Nanobody recognition of a copper amine oxidase N-terminal domain-containing protein

A binder at this site had to cover aromatic and aliphatic side chains, find partners for exposed backbone groups, and tolerate nearby charges of both signs. The surface, made of strands, loops and a little helix, belonged to a copper amine oxidase N-terminal domain-containing protein from Paenibacillaceae. Nothing was measured in a laboratory: all structures and effects on binding were computed.

Target sequence: MKLDSTSAAVDEQAYTLEVAPFTLEGRTMVPIRFIGEALGAKVDWNAEARRVTLTKDDIKIELVIDQKDAYVNGALHVLDSPAVIREGITLVPVRFVSESMKMKVFFDDGEIVITDAKEQTGK

Starting nanobody sequence: EVQLVESGGGLVQAGGSLRLSCAASGFTISRYLMTWYRQAPGKEREWVAAIQGDGFTSYADSVKGRFTISRDNSKNTVYLQMNSLKPEDTAVYYCNVDSGYSRRSFEDYWGQGTQVTVSS

The two are predicted to dock like this:
Amino acid sequence: MKLDSTSAAVDEQAYTLEVAPFTLEGRTMVPIRFIGEALGAKVDWNAEARRVTLTKDDIKIELVIDQKDAYVNGALHVLDSPAVIREGITLVPVRFVSESMKMKVFFDDGEIVITDAKEQTGK
Amino acid sequence: EVQLVESGGGLVQAGGSLRLSCAASGFTISRYLMTWYRQAPGKEREWVAAIQGDGFTSYADSVKGRFTISRDNSKNTVYLQMNSLKPEDTAVYYCNVDSGYSRRSFEDYWGQGTQVTVSS
Repeated sequence: MKLDSTSAAVDEQAYTLEVAPFTLEGRTMVPIRFIGEALGAKVDWNAEARRVTLTKDDIKIELVIDQKDAYVNGALHVLDSPAVIREGITLVPVRFVSESMKMKVFFDDGEIVITDAKEQTGK
Repeated sequence: EVQLVESGGGLVQAGGSLRLSCAASGFTISRYLMTWYRQAPGKEREWVAAIQGDGFTSYADSVKGRFTISRDNSKNTVYLQMNSLKPEDTAVYYCNVDSGYSRRSFEDYWGQGTQVTVSS
């Protein structure tokens, strides 16, 4: 995907985003529904608790909107940029979420590429 | 001017269904967080369900599995499909728009709502 563009790709399959990726405090932010689909993760949103949860396999990520404390399988991680709502859409830090799910993220000339980190691990 | 008009309430037997509508004017619903609330006599207003601009939804535990929030952007309208209704669902139902993540800006748009009465 590309900053300020609604076009994205996952494993060479094209997608159209509801809100273009953007930068917040040095962190690239993407729509949570897109990142959930891209990672094959289930996404749950609890509006009362202002919490979003992503789960895949044995990995659970919990983010609270406008809070920098995040949890990966219960372990605290302090984010530089929290999950936010912009124009009615929940946006999350793409690198944190993707890498917590054991994916690699590449940034090239305003493009964001997410790929499976396990392809060449050998061990 | 921003307006929200709720409709579709009525009297229904326990186990029955109703579909509520919230017609919006003065703004585009797909750019906002849209929420249903309800208030029973003598109780505080309670949130029920919410839908994001991309269609992502959330529900209160008391209604999960029975209620479905949806929208039709071409009619600028949000819906609440209520199935398996119970007497404790009896309330005035209100829709809400979050114009900037601030609840204060929406409190000025609480209209009359639509009454739902579930008889046993």

Residues are numbered sequentially along each chain, without an antibody numbering scheme. In the starting model, the binder's Leu33, Ala50, Gln52, Phe56 and Ser58 gathered around target Trp45. Binder Arg31 formed a salt bridge with target Glu87, and the backbones of binder Arg31 and Gly53 hydrogen-bonded to that of target Gly88. Framework Trp47 of the binder rested on target Ala47 and Glu48. Every swap below was made in the binder, and each mutant was built from and compared with the current lead, the best design up to that point.

Mutant 1. Leu33Ile altered a CDR1 residue that lay against target Trp45. Set against the starting design, the mutant had the advantage in predicted binding, and it became the current lead. Ile33 kept the contact with the indole and also reached target Ile85 and Gly88, although binder Phe56 drew away from Trp45. Moving the branch closer to the backbone probably suited the hydrophobic space between these target residues.

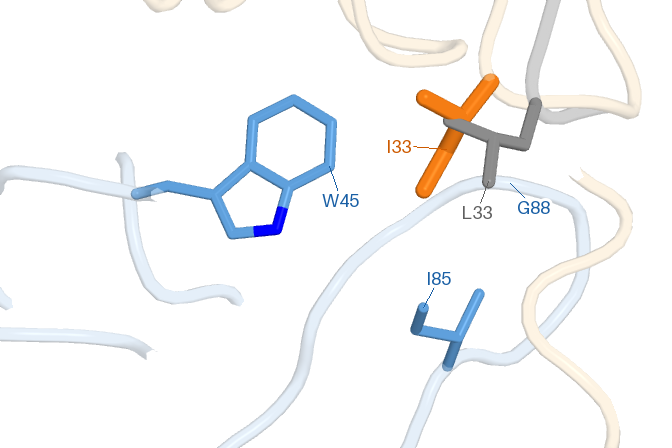
Leu33Ile beside target Trp45, Ile85 and Gly88, with the old side chain gray, the new one orange and the target's residues blue. Dashes in these pictures mark polar contacts in a single prediction; only those that persist from model to model count as bonds in the text.

Mutant 2. Tyr32His + Gly53Asp + Tyr101Trp touched all three CDRs. Tyr32 had grazed target Gly88, Gly53 had bonded to its backbone, and Tyr101 had leaned on target Arg86. Relative to the current lead, predicted affinity was sharply lowered, and the swaps were dropped. No reliable bound arrangement emerged. An aspartate crowded against the target loop that carries Glu87 was a plausible cause, but the three effects could not be separated.

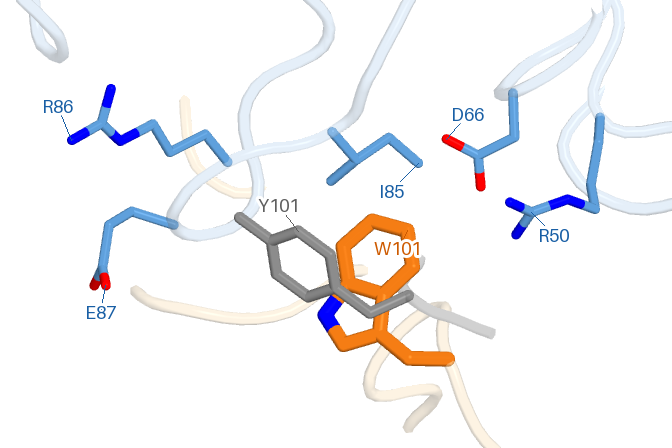
Tyr101Trp, overlaid on the lead's pose, near target Arg50, Asp66, Ile85 and Arg86.

Mutant 3. Gly53Gln + Phe56Ile + Asp98Asn replaced the glycine bonded to target Gly88, a ring lying on target Ile32, Arg33 and Val43, and an aspartate at the fringe of target Arg50. Binding was expected to decrease greatly, so the current lead stood. The mutant could not be placed on the target with confidence. Added bulk at position 53 or loss of the flat ring at 56 might each have disrupted the fit of CDR2.

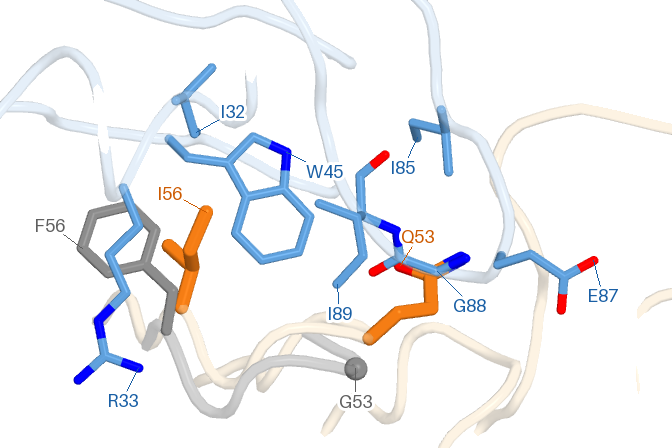
Phe56Ile and Gly53Gln, overlaid on the lead's pose, with target Ile32, Arg33, Trp45, Gly88 and Ile89.

Mutant 4. Ser58Arg exchanged a CDR2 serine that sat against target Trp45 and hydrogen-bonded to its backbone. The computed effect on binding was strongly unfavorable, and serine was retained. This single swap was enough to leave the binder without a credible docking position. A short hydroxyl side chain can reach a strand's backbone at close quarters, whereas arginine presumably had no room there.

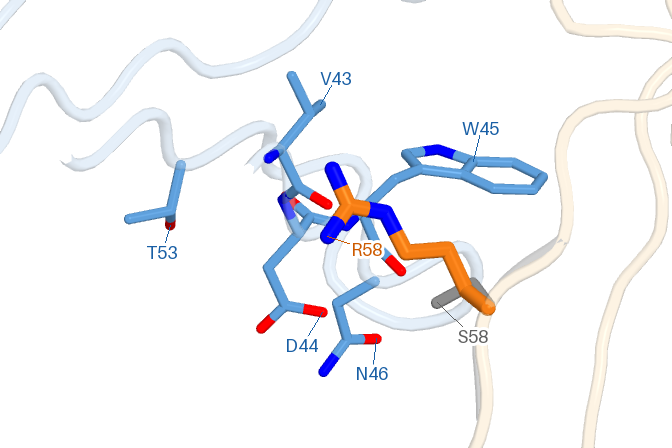
Ser58Arg, overlaid on the lead's pose, beside target Val43, Asp44, Trp45 and Asn46.

Mutant 5. Tyr32Arg + Gln52Asn changed the tyrosine at the edge of target Gly88 and a glutamine that touched target Trp45 while hydrogen-bonding to the side chain and backbone of target Thr90. The predicted advantage went to the mutant, which took over as the current lead. Arg32 only brushed target Glu87 and Gly88, and Asn52 stayed on Trp45 without the bonds to Thr90.

Nearby, binder Arg31, Phe56 and Ser58 gained contact with target Glu87, Trp45 and Asn46, respectively, while binder Ile33, Asp54 and Phe56 lost contact with target Gly88, Glu18 and Ile32. Positive charge near Glu87 or a shorter amide that let CDR2 resettle may have helped, but neither swap was tested alone.

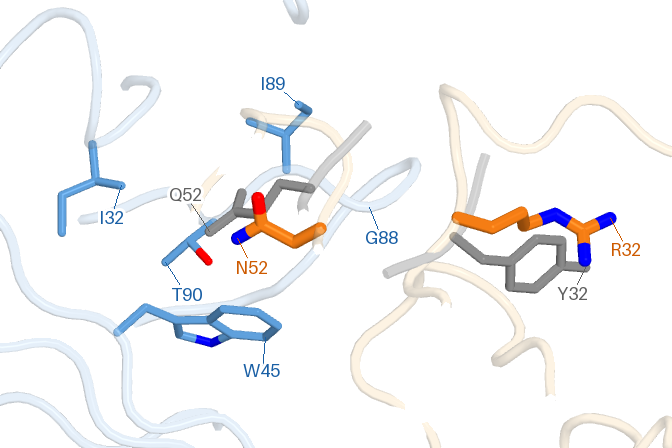
Gln52Asn and Tyr32Arg with target Trp45, Gly88, Ile89 and Thr90.

Mutant 6. Ser105Gly removed a CDR3 side chain that had no lasting contact with the target. Predicted affinity was neither appreciably raised nor lowered, and the current lead was kept. Glycine made no stable contact either, as suited a position outside the interface.

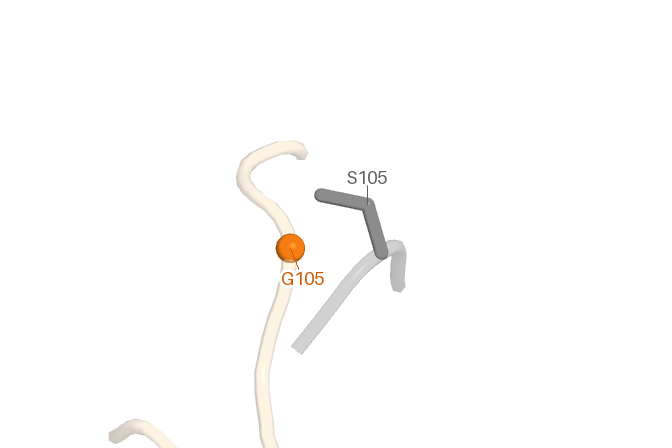
Ser105Gly, with no target residue near enough to be drawn.

Mutant 7. Asn52Val + Asp54Asn + Ser102Lys altered three polar residues. Asn52 had rested on target Trp45, and Asp54 had touched target Ile89 while bonding through its backbone to target Arg33. Ser102 had hydrogen-bonded to target Asp66 and the backbone of target Ile85, and through its own backbone to target Arg50. Binding was expected to fall far below that of the current lead, and none of the swaps was kept. No dependable complex was modelled. Lysine could hardly have reproduced the serine's short-range bonds, though the lost amide at 52 or charge at 54 may have mattered as much.

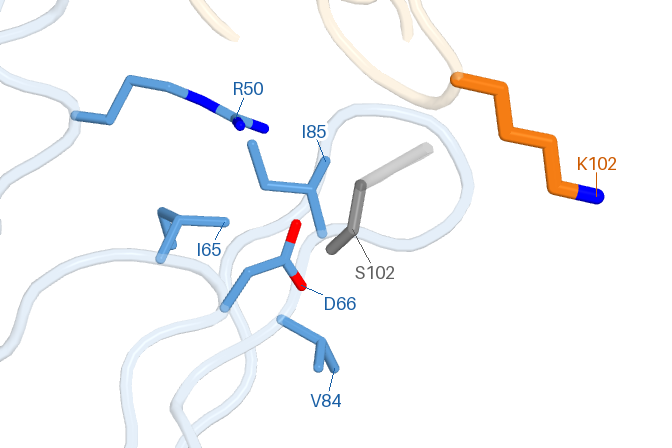
Ser102Lys, overlaid on the lead's pose, among target Arg50, Ile65, Asp66, Val84 and Ile85.

Mutant 8. Gly100Asn added a side chain to a CDR3 residue whose backbone had paired with those of target Glu87 and Gly88. The predicted effect on binding was neutral, and glycine stayed. Asn100 lay against target Arg50, bonding to it and to the backbone of target Glu48. Binder Tyr101 left target Arg86 for Trp45 and the backbone of Ala47. The loop had apparently traded one set of partners for another of similar worth.

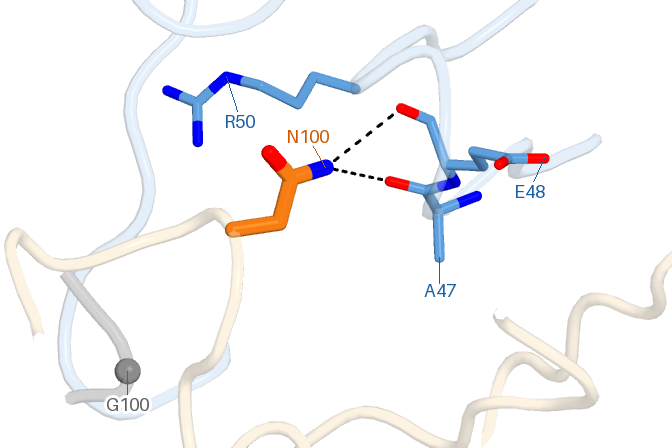
Gly100Asn near target Ala47, Glu48 and Arg50, with the earlier binder overlaid on the mutant's pose.

Mutant 9. Gly55Ser modified a CDR2 position that only skimmed target Arg33. In predicted binding, mutant and current lead were about tied, so the swap was not adopted. Serine made the same marginal contact, suggesting room for a small side chain but little for it to do.

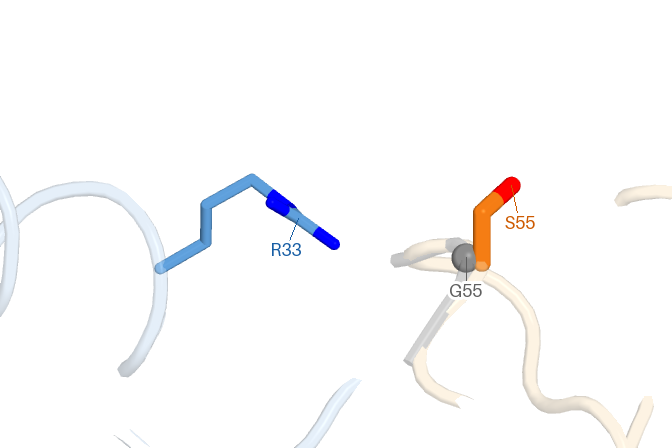
Gly55Ser next to target Arg33.

Mutant 10. Asp54Glu + Gly55Asn + Ser102Pro changed the two CDR2 residues facing target Arg33 and the serine bonded to target Arg50, Asp66 and Ile85. Predicted affinity was lowered relative to the current lead, which remained in place. Glu54 kept the aspartate's contacts and engaged Arg33 more fully, Asn55 stayed peripheral, and Pro102 had no persistent partner. Proline has neither a hydroxyl nor a backbone NH, so the lost bonding at 102 may have outweighed any gain at 54.

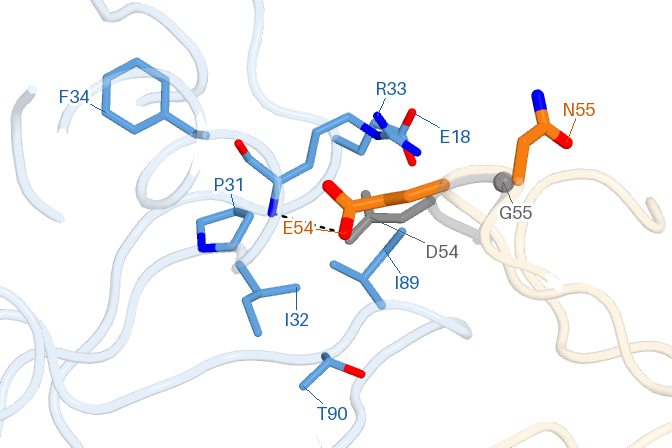
Asp54Glu and Gly55Asn with target Glu18, Ile32, Arg33 and Ile89.

Mutant 11. Phe56Lys + Ser102Asp put charges in place of the ring covering target Arg33, Val43 and Trp45 and the serine bonded to target Arg50, Asp66 and Ile85. Binding was expected to decrease steeply, and the pair was discarded. The modelling found no convincing way to seat this mutant. Lysine would have brought positive charge toward Arg33 while removing aromatic cover, and aspartate would have faced the like-charged Asp66.

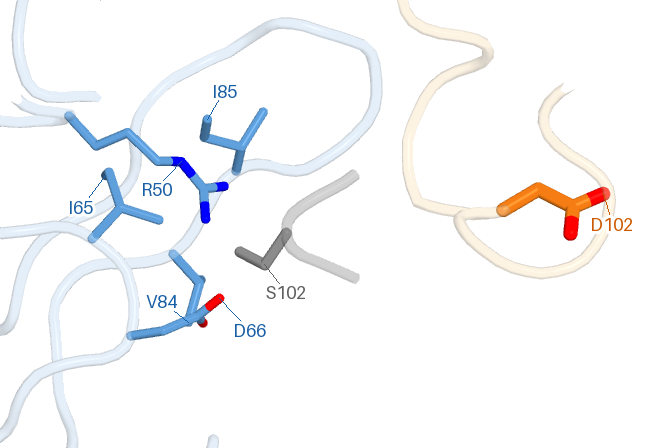
Ser102Asp, overlaid on the lead's pose, near target Arg50, Asp66 and Ile85.

Mutant 12. Ser102Asp alone replaced the same hydrogen-bonding serine while leaving Phe56 intact. The computed effect on binding was unfavorable, and the current lead was unchanged. Asp102 held no consistent contact with the target, probably because a carboxylate cannot donate the bonds a hydroxyl does and is repelled by target Asp66. The loss was milder than in mutant 11, implying that Phe56Lys had done additional harm there.

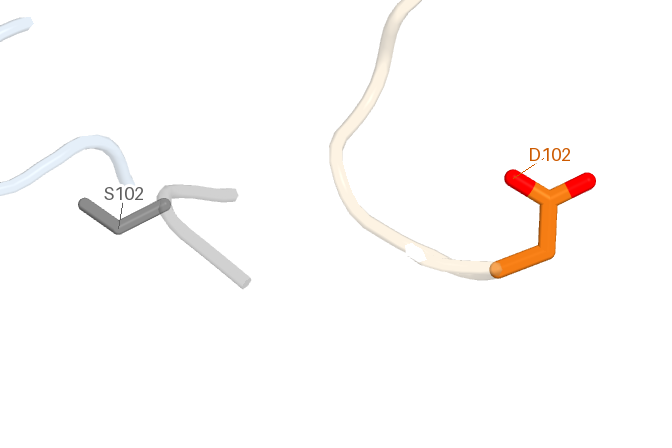
Ser102Asp, with the earlier binder overlaid on the mutant's pose and no target residue close enough to show.

Mutant 13. Gly53Ala + Thr57Pro + Tyr101Gly changed the glycine bonded to target Gly88, a threonine in slight contact with target Trp45, and the tyrosine lying on target Arg86. Predicted binding favored the mutant over the current lead, and all three swaps were carried forward. Ala53 preserved the backbone bond and fitted against target Gly88 and Ile89, while Pro57 and Gly101 made only glancing contact with target Trp45 and Arg50, respectively.

Binder Ile33 regained target Gly88, and binder Asn52 reached target Ile89 and the backbone of Thr90, although binder Ser58 no longer rested on target Asn46 and Ala47. A methyl group may have filled a gap too small for the aspartate and glutamine tried earlier. A stiffer CDR2 or a less bulky CDR3 could also have contributed.

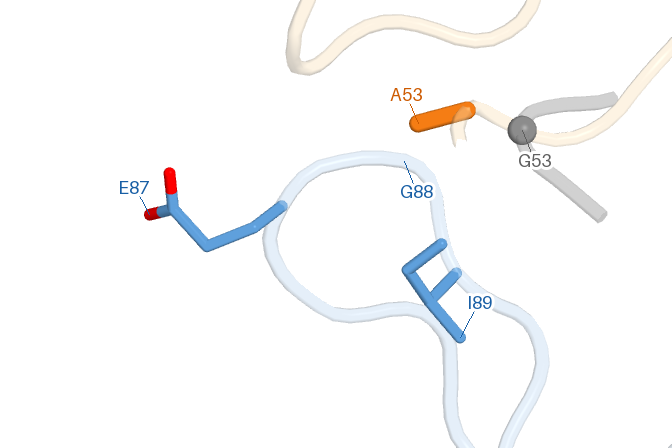
Gly53Ala against target Glu87, Gly88 and Ile89.

Mutant 14. Phe106Gly deleted a CDR3 ring that had no regular partner on the target. Predicted affinity was essentially unchanged, and phenylalanine was kept. Gly106 also stayed clear of the target, so this position seemed to play little part in recognition.

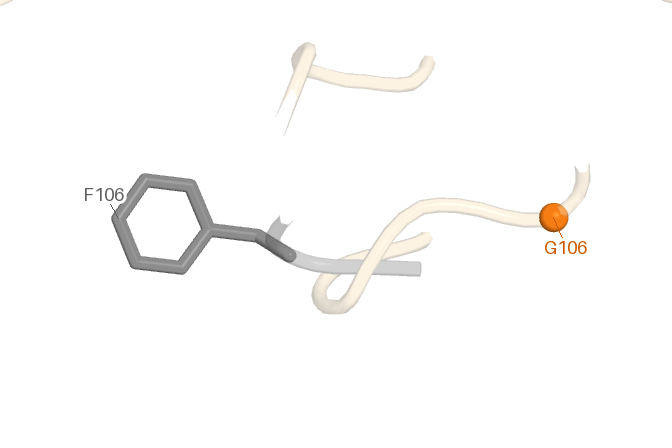
Phe106Gly, with the earlier binder overlaid on the mutant's pose and no target residue within drawing range.

Mutant 15. Phe56Leu + Pro57Tyr + Gly101Ser replaced the ring spanning target Ile32, Arg33, Val43 and Trp45, along with two residues on the margins of target Trp45 and Arg50. Binding was expected to decrease, and the current lead was retained. Leu56 no longer reached Ile32, while Tyr57 and Ser101 only grazed target Trp45 and Asp66, respectively. Binder Asn52 lost its hold on target Ile89 and Thr90. New contacts from binder Arg31, Asp54 and Ser58 apparently did not make up for a looser CDR2, although no single swap could be blamed.

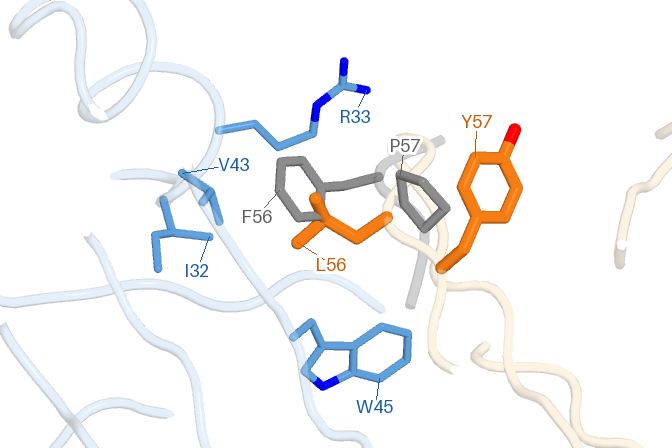
Phe56Leu and Pro57Tyr with target Ile32, Arg33, Val43 and Trp45.

Mutant 16. Ala53Gln + Gly101Lys enlarged the alanine nestled against target Gly88 and Ile89 and the glycine bordering target Arg50. The predicted effect on binding was severely unfavorable, and neither swap was kept. No trustworthy binding geometry was found. As in mutants 2 and 3, the loss accompanied a larger residue at 53, which suggested crowding, though lysine near Arg50 may have added repulsion.

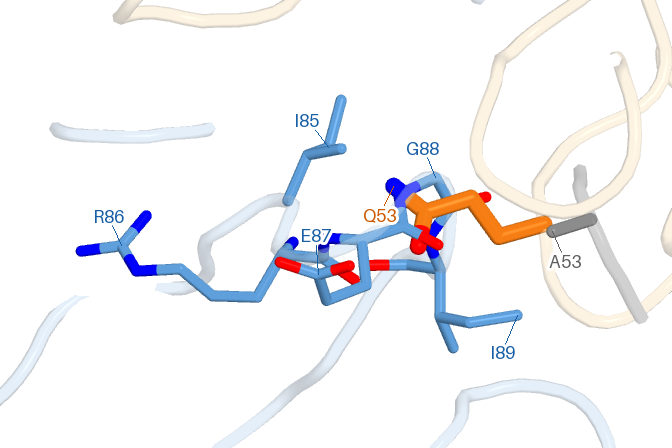
Ala53Gln, overlaid on the lead's pose, beside target Glu87, Gly88 and Ile89.

The best design overall was mutant 13, carrying Tyr32Arg + Leu33Ile + Gln52Asn + Gly53Ala + Thr57Pro + Tyr101Gly relative to the start. Its predicted binding was far better than that of the starting nanobody, though the modelled interface was only moderately confident. That model also showed a salt bridge between binder Lys64 and target Asp44, and a hydrogen bond from the backbone of binder Gly100 to target Arg50.

Final sequence: EVQLVESGGGLVQAGGSLRLSCAASGFTISRRIMTWYRQAPGKEREWVAAINADGFPSYADSVKGRFTISRDNSKNTVYLQMNSLKPEDTAVYYCNVDSGGSRRSFEDYWGQGTQVTVSS

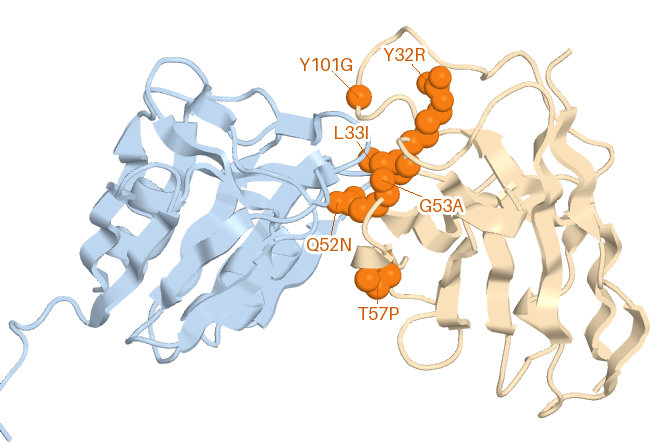
The whole final complex, with the target pale blue, the binder pale orange and the side chains that differ from the start as orange spheres.

The predictions favored a binder that closely enclosed target Trp45 and the target segment from Glu87 to Thr90. On the binder, this meant a branched hydrophobic isoleucine at 33, a small hydroxyl at 58 for the target's backbone, and an aromatic ring at 56 across target Ile32, Arg33, Val43 and Trp45. A short amide at 52 and a residue no larger than alanine at 53 also suited the models, although that evidence came from combined swaps. Binder Arg31, paired with target Glu87, and framework Trp47 persisted in the interface but were never varied.

The predictions argued against arginine at binder position 58, lysine at 56 and, less certainly, bulk at 53. Serine was preferred at 102 over every replacement tried, though it was not among the final model's main contacts, and CDR3 appeared to shift between designs. The swaps tried alone at 55, 100, 105 and 106 made little predicted difference. Above all, the models favored side chains sized to preserve the close packing and backbone hydrogen bonds of CDR1 and CDR2.